# Designing a nanobody against the Spo0A C-terminal domain

The target is a sporulation initiation factor Spo0A C-terminal domain-containing protein from Oscillospiraceae.

Target sequence: MPDVKITDSPALLDQILRPLGITRSSKNYRVLCECMALICEQEDRLEAVQKEIYTPISKQRRCKWSAIQSAVRRAAEKAWALNPEGVQQLAGYPLTGAPSAVQFLEMLYNAVVRG

Starting nanobody, numbered sequentially along the chain: EVQLVESGGGLVQPGGSLRLSCAASGRTFRNFITAWYRQAPGKGRELVAGIPILGFIYYADSVKGRFTISRDNAKNTLYLQMNSLRPEDTAVYYCVAIGRGRRGYNIKDESSYDYWGQGTLVTVSS

Computed backbone of the complex, before any changes:
Amino acid sequence: MPDVKITDSPALLDQILRPLGITRSSKNYRVLCECMALICEQEDRLEAVQKEIYTPISKQRRCKWSAIQSAVRRAAEKAWALNPEGVQQLAGYPLTGAPSAVQFLEMLYNAVVRG
Amino acid sequence: EVQLVESGGGLVQPGGSLRLSCAASGRTFRNFITAWYRQAPGKGRELVAGIPILGFIYYADSVKGRFTISRDNAKNTLYLQMNSLRPEDTAVYYCVAIGRGRRGYNIKDESSYDYWGQGTLVTVSS
């Protein structure tokens, strides 16, 4: 008998990100996946993103935590530029510009749990 | 409510394999965080492997490469394939889940899990 497949694979995250211009070949894609993996293990990391998300990833990558934050922020800015209505739908509240790095991570996480 | 029932435990020699199953009833596993915990004799409970909502699978370092967790949402069943078993894998294995909508959880914190099966004993001994 075949083993049971994982049905909650990163495919859902890909479906959310592709309309926002973020594909698997993007440098920002891997950082976003790493952030989301940490959040999915412990949701309240969103309450202390530098300590609980950016710093652990930066240690693994041997870079500054601010580089991780910048990667997320740039992904959010690109998504807003490409598809502001899509980002607005993810937010579910009014936006007047690109979301912050933490707002973007939260929007992605909420879309995943809704979905 | 969800009720979890494990099966597949037993006695196996070192180097052997076992496949644990966890059938859920009541509600579907869809969008639940599901995992396997174990408790060795005289030890606390520890997370063995887990499937968070996005499917970024977690494995404890002690089992990585030997164990494979999987889930079939259509059959509402969680699995743990255990290969290359060692005596230190001897434990009661528990199927566990965090319900949809639970906030503030940590998959490595046993208090985050709302649902626990009865456990199935795995003994690795010659």

Every structure and outcome here is a computed prediction, with no assay behind it.

1. The first design makes three binder mutations: phenylalanine 56 to valine in CDR2, and arginine 100 to tryptophan and tyrosine 105 to aspartate in CDR3. Phe56 rests on target Pro10, Cys33, Met36 and Ala37. Arg100 hydrogen-bonds to target Val113, and Tyr105 to target Cys40, Glu43 and Tyr109. With these mutations, the binder is predicted to fall far behind its parent, the starting sequence. No reliable pose emerges. Losing two interface rings is a plausible cause, though the mutations cannot be separated.

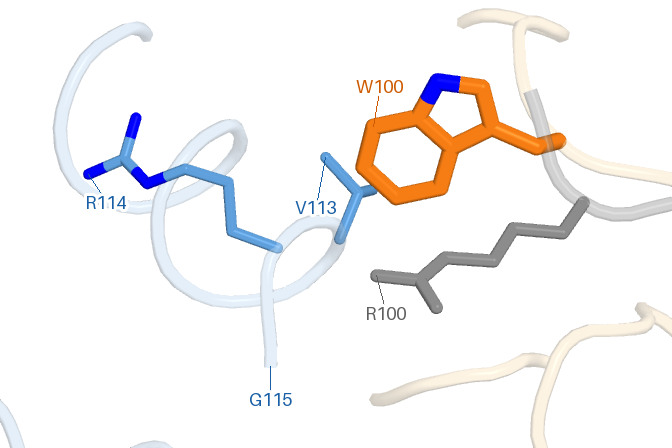
Arginine 100 (gray) to tryptophan (orange), overlaid on the parent pose beside target Val113, Arg114 and Gly115 (blue). Each close-up shows one of several predicted models, with close polar atoms joined by dashes; the description keeps to bonds found in a majority of the models.

2. Binder asparagine 106, which lies against target Gln42 and hydrogen-bonds to it, changes to histidine. Predicted binding deteriorates versus the parent sequence. The pose is uncertain, but a bulkier ring may be unable to reproduce the amide's hydrogen bond.

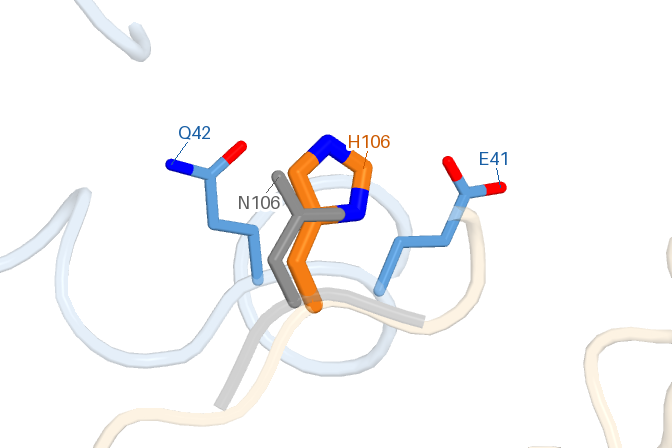
Asparagine 106 to histidine, with target Glu41 and Gln42.

3. Next comes isoleucine 53 to proline, at a CDR2 position touching target Val112 and Val113. The mutation is predicted to favor complex formation, and this design becomes the parent sequence. The binder shifts, and Pro53 settles against target Cys40 and Tyr109. Proline restricts the backbone, which may hold the loop in a suitable shape.

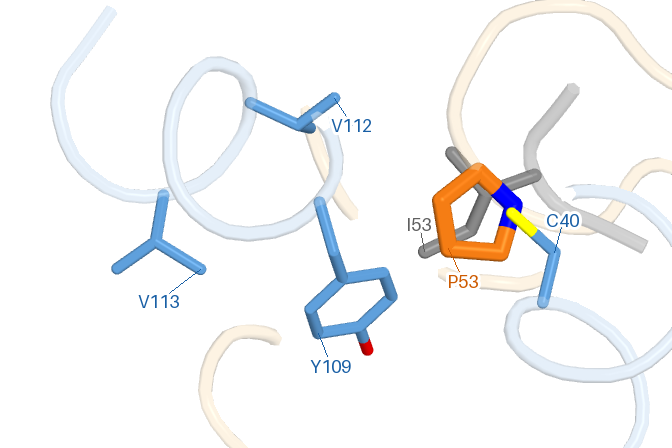
Isoleucine 53 to proline, with target Cys40, Tyr109, Val112 and Val113.

4. This design combines phenylalanine 56 to isoleucine, arginine 103 to lysine and isoleucine 107 to phenylalanine. Binder Phe56 covers its hydrophobic patch, now including target Cys40, while Arg103 forms a salt bridge with target Glu43 and Ile107 lies against target Glu41. The computed verdict is a severely impaired binder. It has no dependable pose, so contacts cannot show which mutation is responsible.

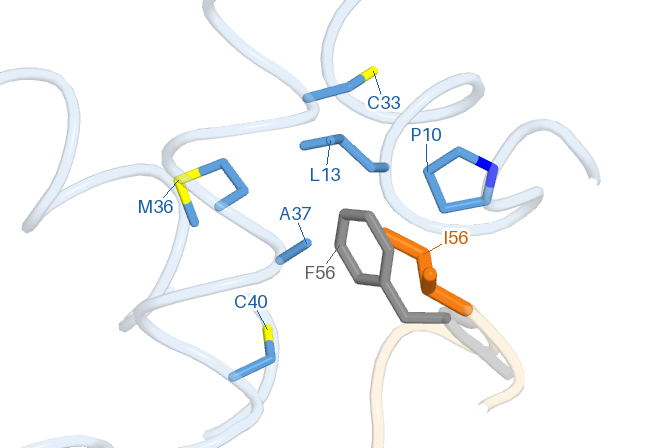
Phenylalanine 56 to isoleucine, overlaid on the parent pose near target Pro10, Met36 and Cys40.

5. Three CDR2 neighbors change: leucine 54 to glycine, glycine 55 to alanine and phenylalanine 56 to glycine. Leu54 touches target Leu12, Leu13, Met36, Cys40 and Val112, Gly55 grazes target Pro10, and Phe56 covers the adjoining patch. This binder is expected to underperform the parent sequence by a wide margin. Its placement is unresolved, but removing two large side chains probably strips away much of the hydrophobic interface.

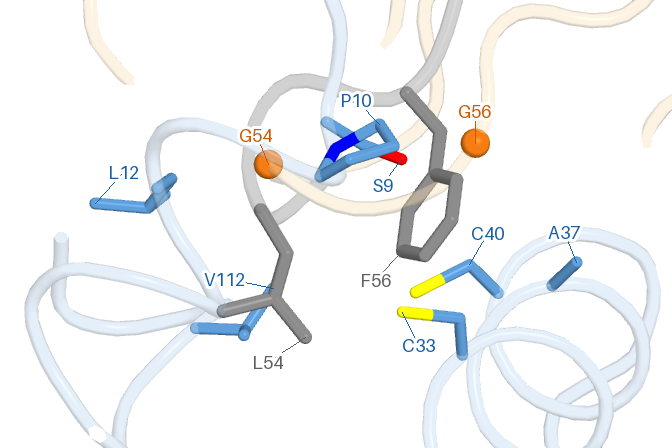
Leucine 54 and phenylalanine 56 to glycine, with target Pro10, Leu12, Cys40 and Val112.

6. Binder phenylalanine 56 changes to tryptophan, on the patch formed by target Pro10 and the helix bearing Cys33 and Cys40. Modelled binding weakens relative to the parent sequence. No clear pose results, and the larger ring may simply fit the patch less well.

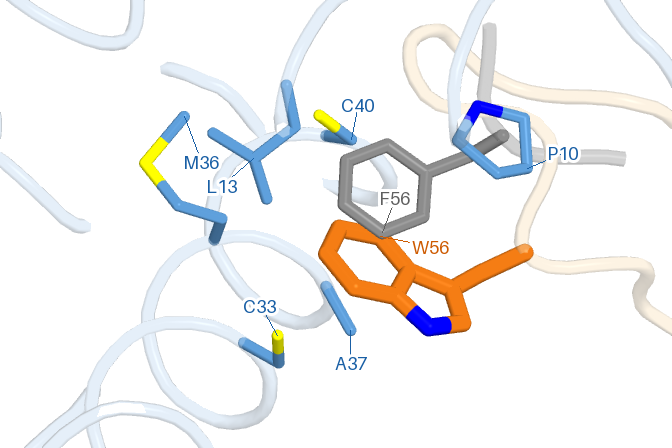
Phenylalanine 56 to tryptophan, with target Pro10, Leu13, Cys33 and Met36.

7. In CDR3, isoleucine 107 changes to arginine. Ile107 leans on target Glu41, and their backbones share a hydrogen bond. The mutation is predicted to strongly disfavor complex formation. With no trustworthy pose, there is no evidence of a new salt bridge. Isoleucine's compact, nonpolar shape may matter more here than a complementary charge.

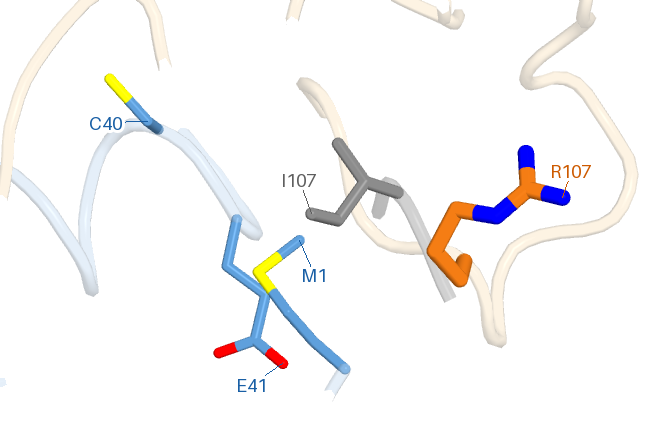
Isoleucine 107 to arginine, with target Met1, Cys40 and Glu41.

8. The same binder position beside target Glu41 now takes isoleucine 107 to histidine. The prediction is a much poorer binder than the parent sequence. The pose is again unsettled, and the result fits the idea that polar side chains substitute badly for this branched hydrocarbon.

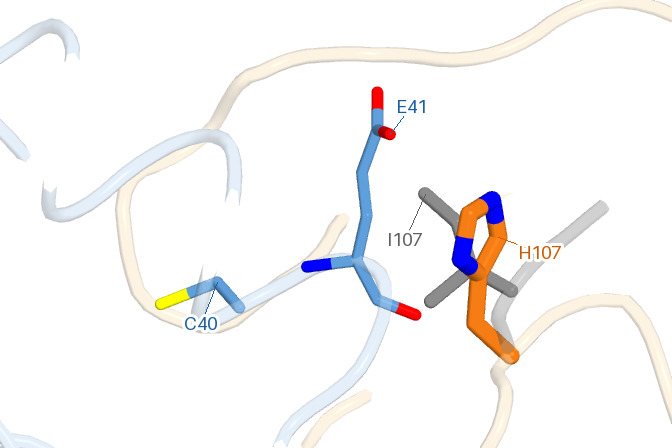
Isoleucine 107 to histidine, with target Cys40 and Glu41.

9. Binder glycine 55, which only brushes target Pro10, changes to isoleucine. With this mutation, predicted binding drops far below that of the parent sequence. The binder cannot be placed reliably. The loop may need glycine's backbone freedom, or lack room for a side chain between Leu54 and Phe56.

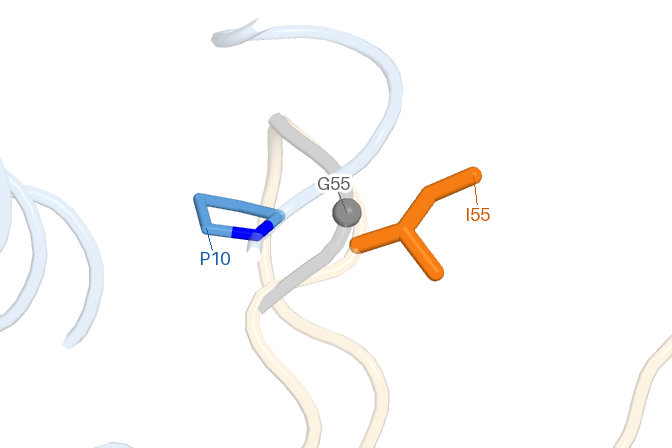
Glycine 55 to isoleucine, overlaid on the parent pose beside target Pro10.

10. CDR3 takes arginine 103 to asparagine, asparagine 106 to serine and lysine 108 to histidine. Arg103 and Lys108 form salt bridges with target Glu43 and Asp3 respectively, and Asn106 hydrogen-bonds to target Gln42. Computed binding declines versus the parent sequence. In a shifted pose, Asn103 scarcely reaches Glu43, and Ser106 touches Gln42 without the hydrogen bond. His108 gains a hydrogen bond to target Glu41 and binder Ile57 meets target Thr7, but these apparently do not offset the losses.

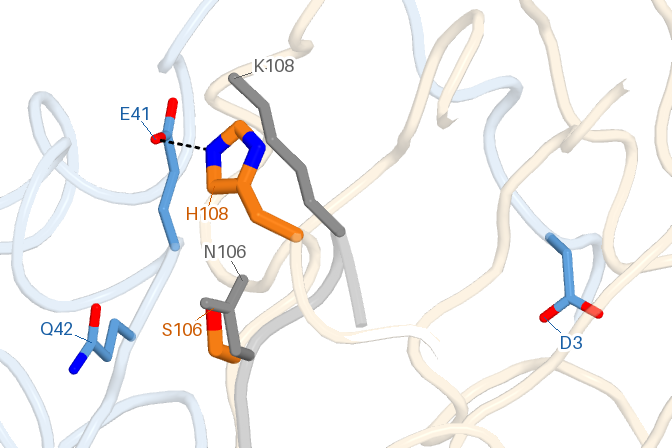
Asparagine 106 to serine and lysine 108 to histidine, with target Asp3, Glu41 and Gln42.

11. Phenylalanine 56 to tyrosine adds a hydroxyl to the binder ring that contacts target Pro10, Cys33, Met36, Ala37 and Cys40. Complex formation is predicted to become far less favorable. No firm pose is available, but burying a polar group in this nonpolar patch could be costly. Together with the tryptophan result, this suggests a close fit around phenylalanine.

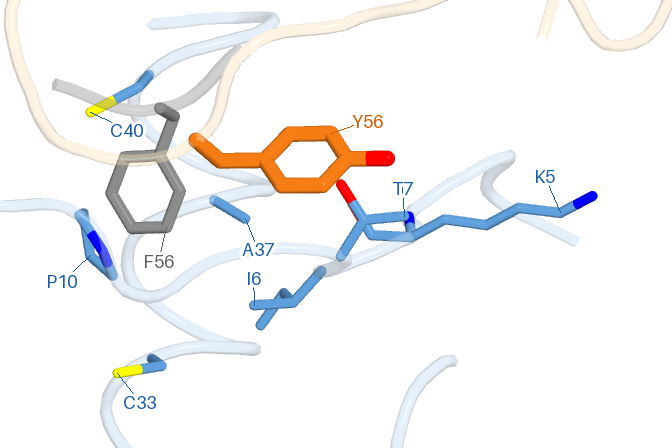
Phenylalanine 56 to tyrosine, overlaid on the parent pose near target Thr7, Pro10, Cys33 and Ala37.

12. Isoleucine 57 to leucine alters a CDR2 residue with no consistent target contact. The computed verdict is an improved binder, which becomes the parent sequence. Leu57 only skims target Thr7, but binder Leu54 gains a backbone-to-backbone hydrogen bond with target Leu12. The benefit may be indirect, with the loop settling differently once the side chain's branch moves away from the backbone.

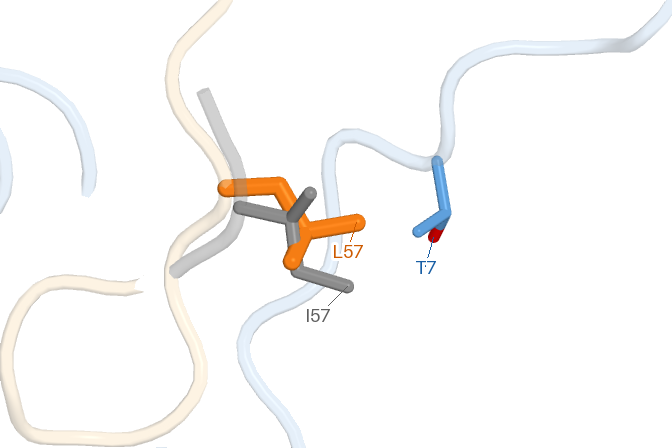
Isoleucine 57 to leucine, with target Thr7.

13. In CDR1, phenylalanine 32, which makes no lasting contact with the target, changes to leucine. The binder is expected to track the parent sequence closely, and the mutation is not kept. Leu32 also stays off the target, which probably explains the lack of effect.

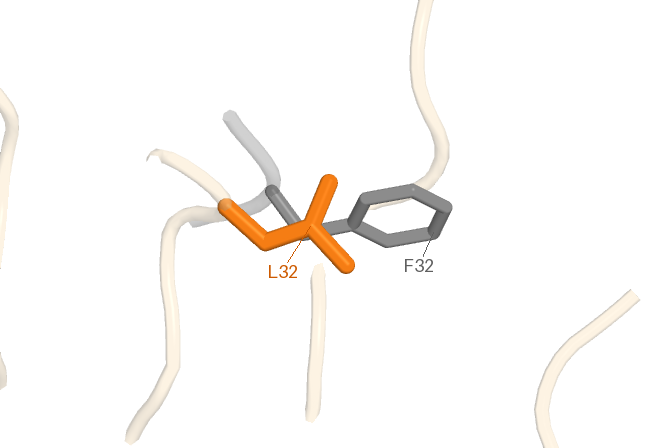
Phenylalanine 32 to leucine, with no target residue close enough to draw.

14. This design brings together proline 53 to tryptophan, phenylalanine 56 to isoleucine and arginine 103 to lysine. In the current parent, Pro53 touches target Cys40 and Val112, Phe56's patch includes target Leu13, and Arg103 only grazes target Glu43. Predicted binding deteriorates sharply. The pose moves, with Trp53 adding target Val113 and binder Tyr105 adding target Glu41, but Ile56 retains only target Ala37. Binder Leu54 loses its backbone hydrogen bonds to target Leu12 and Leu13, along with its packing against Leu13. A dislodged CDR2 is a likely explanation.

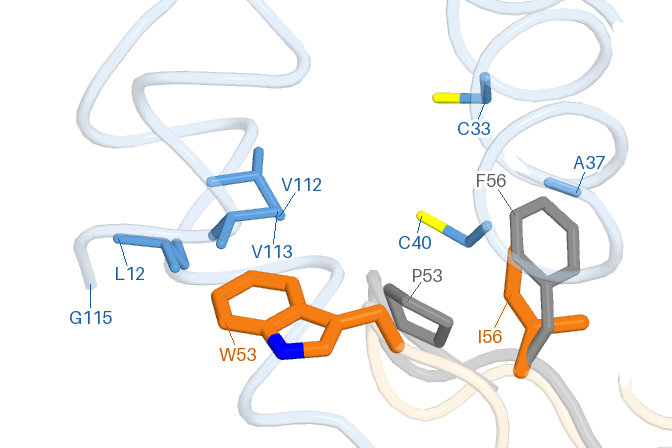
Phenylalanine 56 to isoleucine and proline 53 to tryptophan, with the parent overlaid on the new pose near target Ala37, Cys40, Val112 and Val113.

15. Phenylalanine 29 to isoleucine changes another CDR1 residue without a stable target contact. The mutation is predicted to disfavor complex formation. Ile29 also stays clear, yet binder Leu54 loses its backbone hydrogen bonds to target Leu12 and Leu13. Direct contacts do not explain this, though altered packing within the nanobody might disturb CDR2.

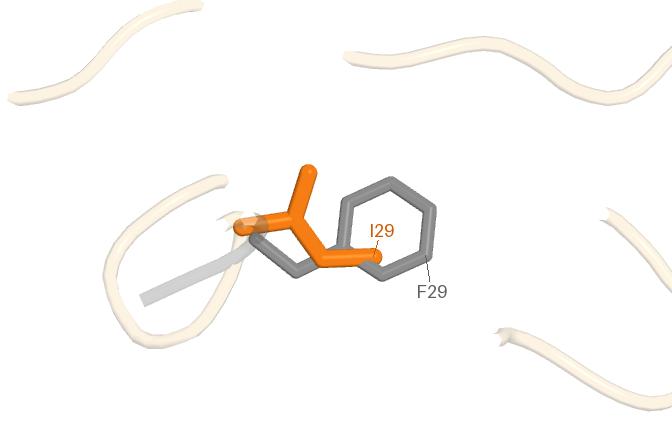
Phenylalanine 29 to isoleucine, with no target residue close enough to draw.

16. Phenylalanine 29 to isoleucine and phenylalanine 32 to leucine return, alongside proline 52 to leucine in CDR2. Of the three original residues, only Pro52 consistently touches the target, at Cys40. The prediction is a stronger binder, and all three mutations enter the parent sequence. Leu52 reaches both Cys40 and Glu41 on the target, while the CDR1 pair remains off the interface. That added packing may help, but Leu52 is never tested alone, so the gain belongs to the combination.

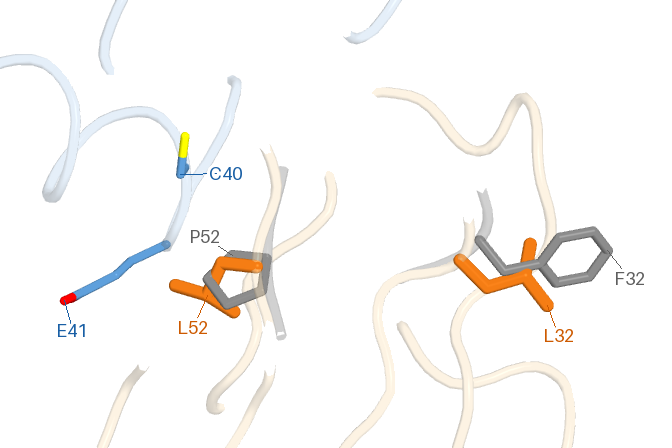
Proline 52 to leucine and phenylalanine 32 to leucine, with target Cys40 and Glu41.

17. Binder arginine 103, once more in a salt bridge with target Glu43, changes to lysine. With this mutation, predicted binding stays about level, and the parent sequence is retained. Lys103 makes only glancing contact with Glu43, suggesting that this salt bridge contributes little.

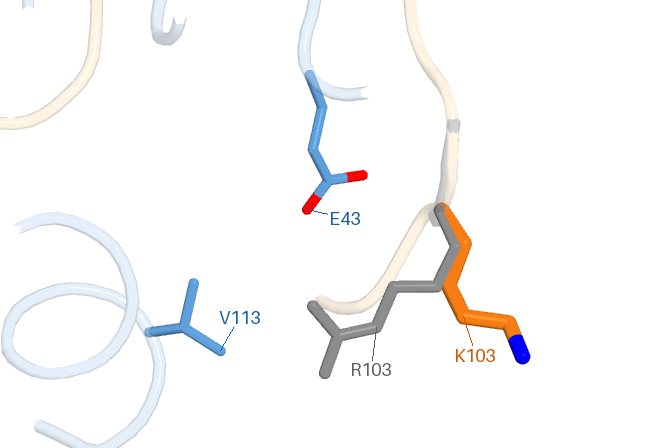
Arginine 103 to lysine, with target Glu43 and Val113.

The best overall is design 16, which has a confidently modelled interface and is predicted to bind far better than the start. It carries phenylalanine 29 to isoleucine, phenylalanine 32 to leucine, proline 52 to leucine, isoleucine 53 to proline and isoleucine 57 to leucine.

Final sequence: EVQLVESGGGLVQPGGSLRLSCAASGRTIRNLITAWYRQAPGKGRELVAGILPLGFLYYADSVKGRFTISRDNAKNTLYLQMNSLRPEDTAVYYCVAIGRGRRGYNIKDESSYDYWGQGTLVTVSS

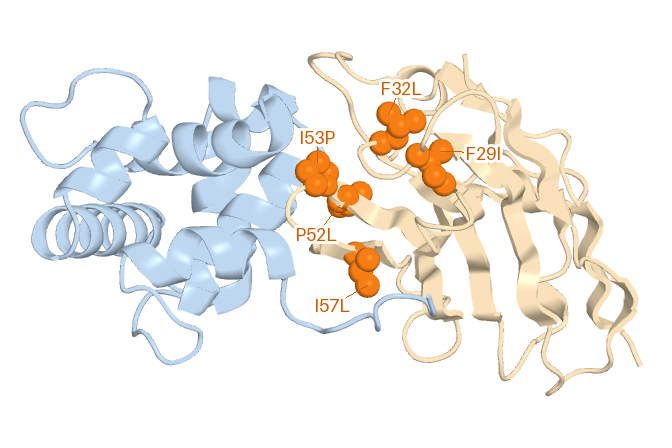
The final complex, with the target pale blue, the binder pale orange and side chains that differ from the start as orange spheres.

Against this target, the predictions favor a hydrophobic CDR2 gathered around target Cys40. Binder Leu52 and Pro53 both touch that residue, while Leu54 fits among target Leu13, Met36 and Val112 and pairs its backbone with Leu12 and Leu13. Position 56 favors phenylalanine over both tyrosine and tryptophan, with glycine before it and leucine after.

In CDR3, the predictions favor keeping the hydrogen bonds that run from binder Gly104 through Ile107 to target Cys40 through Glu43, many of them involving backbone. That means retaining the aromatic Tyr105, which also bonds to target Tyr109, the amide of Asn106 and the nonpolar Ile107. Position 103 accepts arginine or lysine. The changes to avoid are bulk at 55, a larger or more polar ring at 56, polar or charged replacements at 107, and combinations that pare down the side chains at 54 and 56.